# Mutating a nanobody against an Edwardsiella YhcH/YjgK/YiaL family protein

Target sequence: MILGHLDDLTQRGDLPNPIRRALQRALEAGAAHLENGTHPIDGEQLYMNVMTLTPLGAEEKLGEIHRDYLDIQLVLQGEERIDFAMAGQARECQPYQQEGDYQLCAAMMQPQRLIMTPGMFAVFLPGEPHKPGCISRTSDPIRKVVVKLHRDCLKEEK

Starting nanobody: QWQLVESGGGLVQAGGSLRLSCTASGFDFRYYIMGWYRQTAGNEREWVAFITPVKTTNYADSVKGRFTISRDNAKNTVYLQMNSLKPEDTAVYYCATSPLHSLDHASGVDYWGQGTPVTVSS

The site centres on target residues M51 to E64, flanked by N36, Q94, Y102 and L104. The binder's CDR1 loop meets target L62, Q94 and L104, CDR2 covers L56 and E60, and CDR3 reaches across from Y102 to N36.

All structures and binding outcomes here are computed, not measured. Each chain is numbered sequentially, without an antibody numbering scheme, and mutations are always in the binder.

## D to S at position 104

Q: Would ordering D to S at position 104 give me a better binder than I have now?

A: No, a far worse one is predicted. Binder D104 hydrogen-bonds to the backbone and side chain of target T54, and with serine no reliable complex emerges. A shorter, uncharged side chain probably cannot replace the carboxylate.

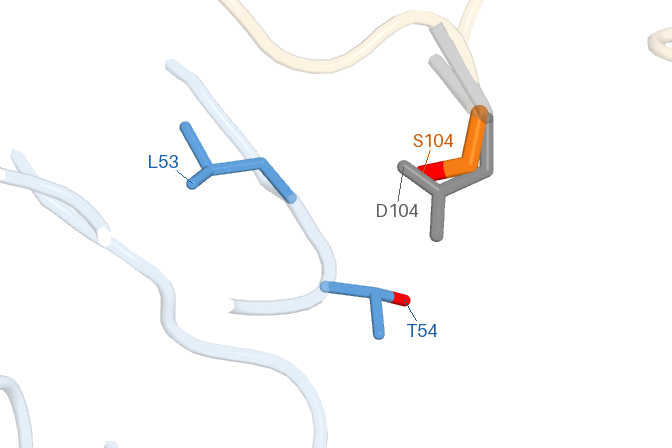
D to S at position 104, overlaid on the earlier pose, with the old side chain gray, the new one orange and target L53 and T54 blue. These views use one predicted model apiece and draw its polar contacts as dashes; some don't hold up in repeat predictions, and the text doesn't count them.

## S to T at position 107

Q: Assume S to T at position 107 is introduced. Is binding predicted to drop?

A: Yes, it is predicted to drop. Binder S107 rests against target N36, while the variant's placement is uncertain. Threonine's extra methyl group may crowd this spot.

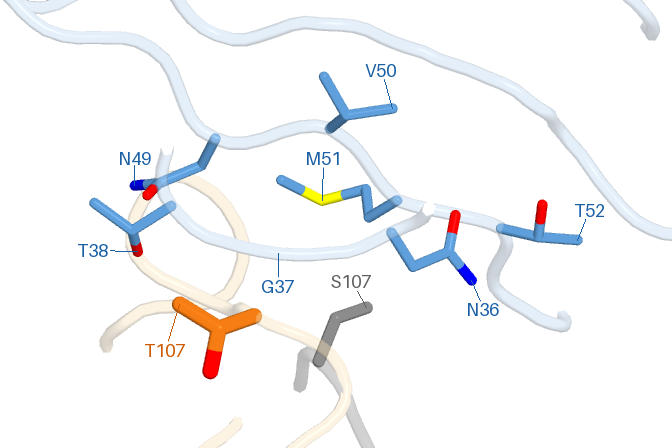
S to T at position 107, near target N36, M51 and T52.

## P to N at position 53, S to W at 102

Q: Do P to N at position 53 and S to W at 102 push affinity up or down?

A: Far down, in the prediction, with no dependable binding geometry. Binder P53 only grazes target E60, but binder S102 hydrogen-bonds to the target's T54 backbone beside L56. Bulky tryptophan is the likelier culprit, though neither mutation is isolated.

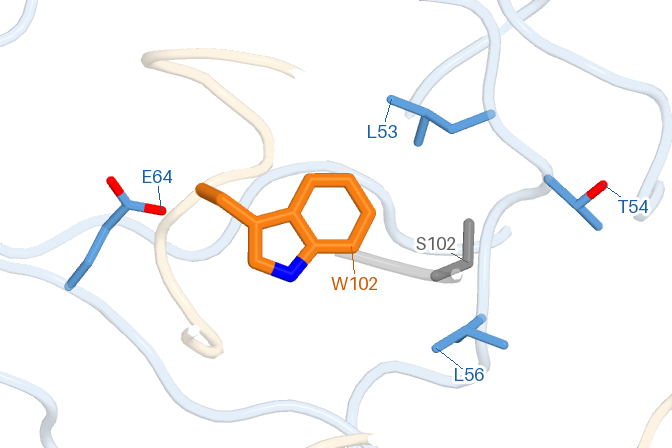
S to W at position 102, overlaid on the earlier pose, near target T54 and L56.

## F to V at position 50, P to Y at 99

Q: Do F to V at position 50 and P to Y at 99 favour binding or disfavour it?

A: They strongly disfavour predicted binding, leaving the docking unresolved. Binder F50 covers target L56, and binder P99 meets target Y102 and L104. Valine may fall short, tyrosine may fit poorly, or both.

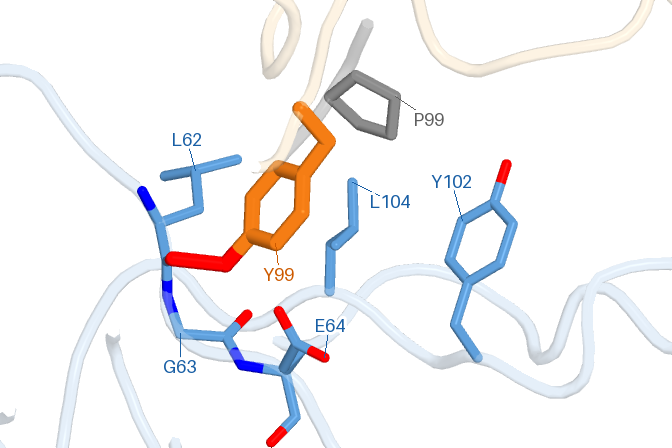
P to Y at position 99, near target E64, Y102 and L104.

## S to R at position 102

Q: Is S to R at position 102 an improvement over the best design so far?

A: No, it is a large predicted step backward, with no convincing placement. This candidate isolates binder S102, suggesting that its small hydroxyl suits the target's T54 backbone in a way long, charged arginine cannot.

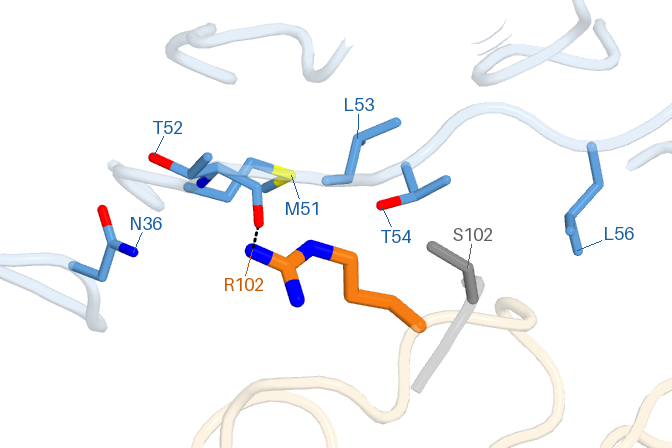
S to R at position 102, near target L53, T54 and L56.

## D to T at position 28, S to Y at 102

Q: Imagine only D to T at position 28 and S to Y at 102. How would affinity compare?

A: Predicted affinity is much lower, and the arrangement uncertain. Binder D28 merely brushes target Q94, so suspicion falls on another large replacement for binder S102, although threonine may contribute.

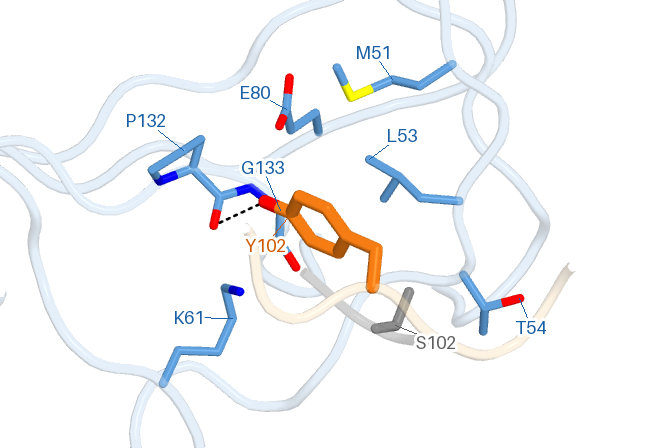
S to Y at position 102, near target L53, T54 and P132.

## D to L at position 104, S to K at 107

Q: Would D to L at position 104 with S to K at 107 give me a better binder?

A: No, a far worse one is expected, without a trustworthy pose. Leucine's side chain cannot hydrogen-bond to target T54 as aspartate does, and lysine may be too long beside target N36. Either could be responsible.

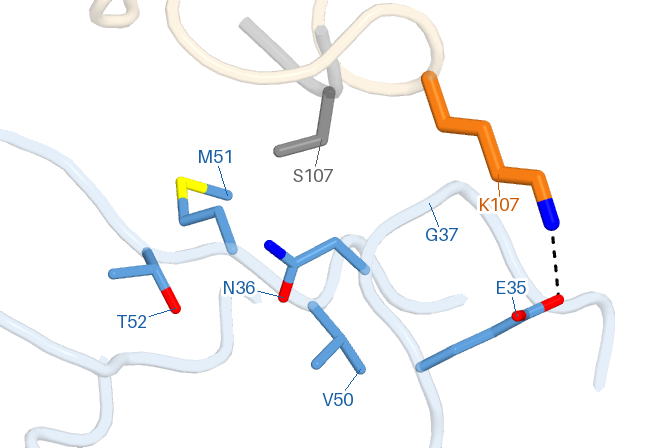
S to K at position 107, near target E35, N36 and T52.

## Y to E at position 32, L to D at 100

Q: Assume Y to E at position 32 and L to D at 100. Is binding predicted to drop?

A: Yes, a steep drop is predicted, and no clear complex forms. Binder Y32 and L100 lie against target L104, with L100 also beside target E64. The new acids plausibly sacrifice hydrophobic contact and repel that glutamate.

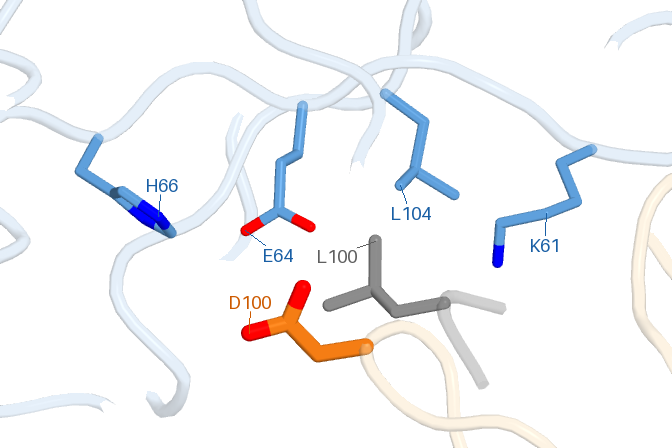
L to D at position 100, overlaid on the earlier pose, near target K61, E64 and L104.

## P to L at position 99, D to H at 104

Q: Which way do P to L at position 99 and D to H at 104 move affinity?

A: Sharply down, as computed, with the binder's position unsettled. Losing aspartate's hydrogen bonds to target T54 could suffice, so leucine's own effect beside target Y102 and L104 is unknown.

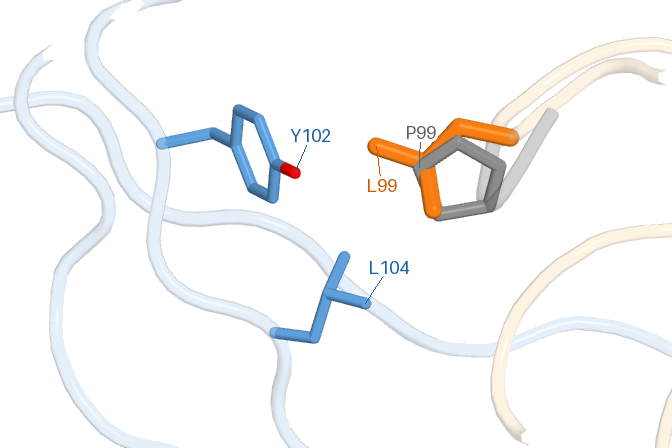
P to L at position 99, near target Y102 and L104.

## P to R at position 99

Q: Does P to R at position 99 favour binding or disfavour it?

A: It strongly favours predicted binding and is carried forward. Arginine keeps proline's contacts with target Y102 and L104 and adds a salt bridge to target E64, the likely source of the gain. Binder S102 also settles against target T54, while binder L100 loses contact with target L104.

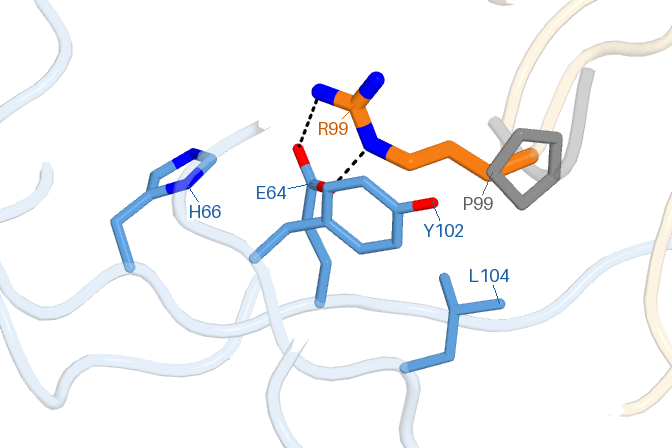
P to R at position 99, near target E64, Y102 and L104.

## P to I at position 53, V to R at 54

Q: Do P to I at position 53 and V to R at 54 improve on the best design so far?

A: Yes, an improvement is predicted, and both are kept. Where proline only skims target E60, isoleucine lies against E60 and K61. Arginine retains valine's contact with E60, and binder T52 gains a hydrogen bond to it. A closer fit around this glutamate may explain the gain, but the credit cannot be divided.

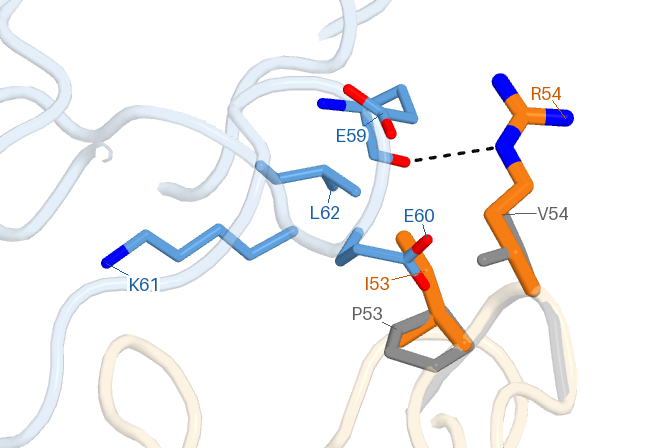
P to I at position 53 and V to R at 54, near target E60 and K61.

## I to Q at position 33

Q: Imagine changing only I to Q at position 33. How would affinity compare?

A: Predicted affinity is roughly unchanged, so isoleucine stays. It lightly touches target L56, E60 and K61, and glutamine just brushes L56. Neither appears to contribute much.

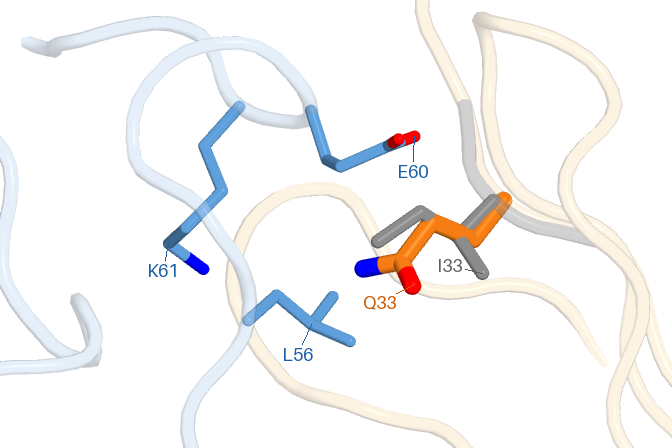
I to Q at position 33, near target L56, E60 and K61.

## S to P at position 107

Q: Would ordering S to P at position 107 give me a better binder?

A: No, a far worse one is predicted, with no reliable placement. In the best design so far, binder S107 contacts target N36 and M51 and hydrogen-bonds to the target's T52 backbone. Proline cannot donate a hydrogen bond and may distort the loop.

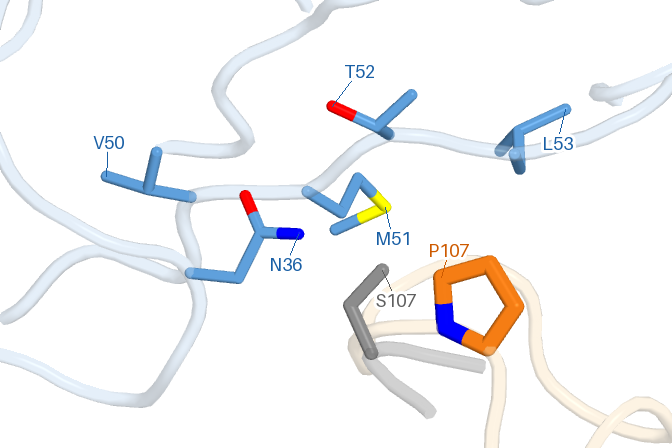
S to P at position 107, near target N36, M51 and T52.

## R to N at position 99

Q: Assume R to N at position 99 is introduced. Is binding predicted to drop?

A: Yes, it is predicted to drop sharply. Asparagine still touches target L104 but loses Y102 and the E64 salt bridge. Binder Y32, I53 and L100 also lose contact with target L104, K61 and P132, respectively. Arginine's reach and charge seem to steady the surrounding interface.

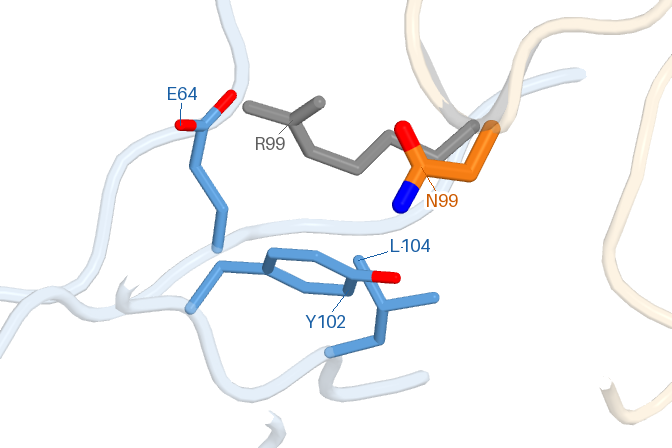
R to N at position 99, near target E64, Y102 and L104.

## F to M at position 50, L to R at 100

Q: Do F to M at position 50 and L to R at 100 push affinity up or down?

A: Far down, as modelled. Arginine keeps the backbone hydrogen bond to target K61 and adds a salt bridge to E64, but methionine loses phenylalanine's hold on target L56. Binder I53 leaves target K61, while binder I33 and R54 gain contacts with target L56 and E60. The lost packing may outweigh these additions.

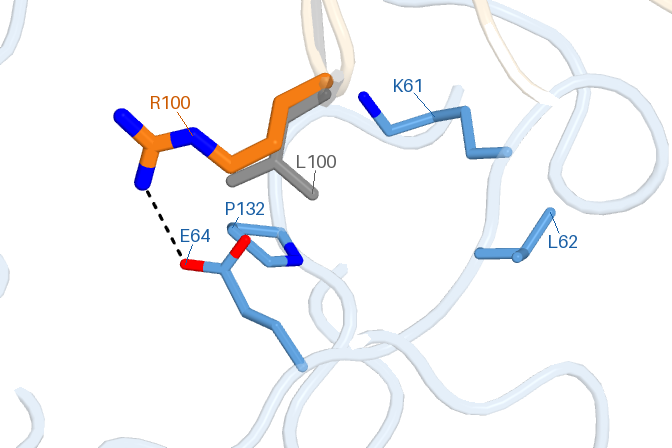
L to R at position 100, near target K61, E64 and P132.

## L to Y at position 100, Y to E at 111

Q: Do L to Y at position 100 and Y to E at 111 favour binding or disfavour it?

A: They heavily disfavour computed binding. Tyrosine preserves leucine's contacts with target K61, E64 and P132, and binder position 111 loses only a glancing touch on target E99. The contacts do not explain this result.

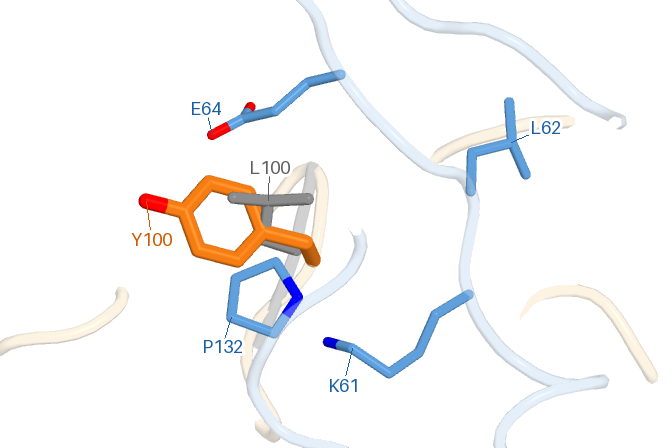
L to Y at position 100, near target K61, E64 and P132.

## Y to H at position 31, I to L at 53

Q: Is Y to H at position 31 with I to L at 53 an improvement?

A: No, it is predicted to be on par, and neither is kept. Histidine retains contact with target L62 and Q94 and adds a hydrogen bond to Q94. Leucine keeps target K61 but trades E60 for L62. The changes may be neutral or may cancel.

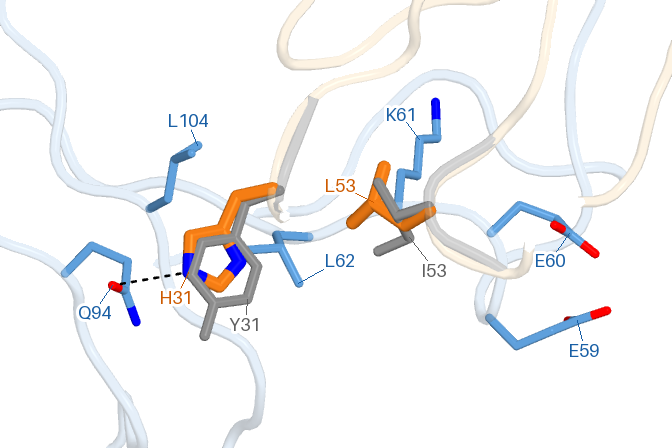
Y to H at position 31 and I to L at 53, near target E60, K61, L62 and Q94.

## F to I at position 29, K to D at 55

Q: Imagine only F to I at position 29 and K to D at 55. How would affinity compare?

A: Predicted affinity is higher, and both are kept. Neither position contacts the target consistently, before or after, but binder I53 gains a backbone-to-backbone hydrogen bond with target E60. An indirect effect on loop shape is plausible, from either mutation or both.

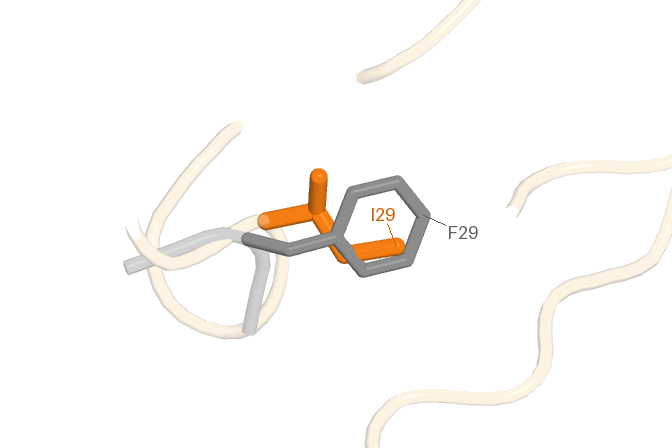
F to I at position 29, with no target residue close enough to draw.

## The resulting design and what the target wants

Best design overall: QWQLVESGGGLVQAGGSLRLSCTASGFDIRYYIMGWYRQTAGNEREWVAFITIRDTTNYADSVKGRFTISRDNAKNTVYLQMNSLKPEDTAVYYCATSRLHSLDHASGVDYWGQGTPVTVSS

It is predicted to bind far better than the start and carries F to I at position 29, P to I at 53, V to R at 54, K to D at 55 and P to R at 99.

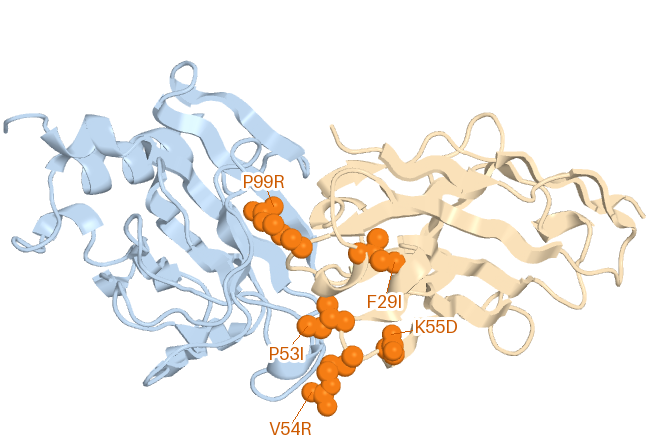
The whole complex, with the target pale blue, the binder pale orange and side chains that differ from the start as orange spheres.

In CDR3, the predictions favour a long, positive arginine at binder position 99, pairing with target E64 while lying against Y102 and L104. They also favour compact hydrogen-bonding residues: binder S102 and D104 at target T54, and binder S107 at the target's T52 backbone.

In CDR2, the favoured design surrounds target E60 with hydrogen bonds from binder T52, T56 and the I53 backbone, plus packing from I53 and R54. It keeps aromatic F50 against target L56, aromatic Y32 against target L104, and L100 against target E64 and P132, although these three binder positions are only mutated in pairs.

The predictions argue against enlarging binder positions 102 or 107, removing the carboxylate at 104, shortening R99, or placing acids at 32 and 100 together. An added salt bridge or hydrogen bond does not guarantee better predicted binding, so the packing around it is worth preserving.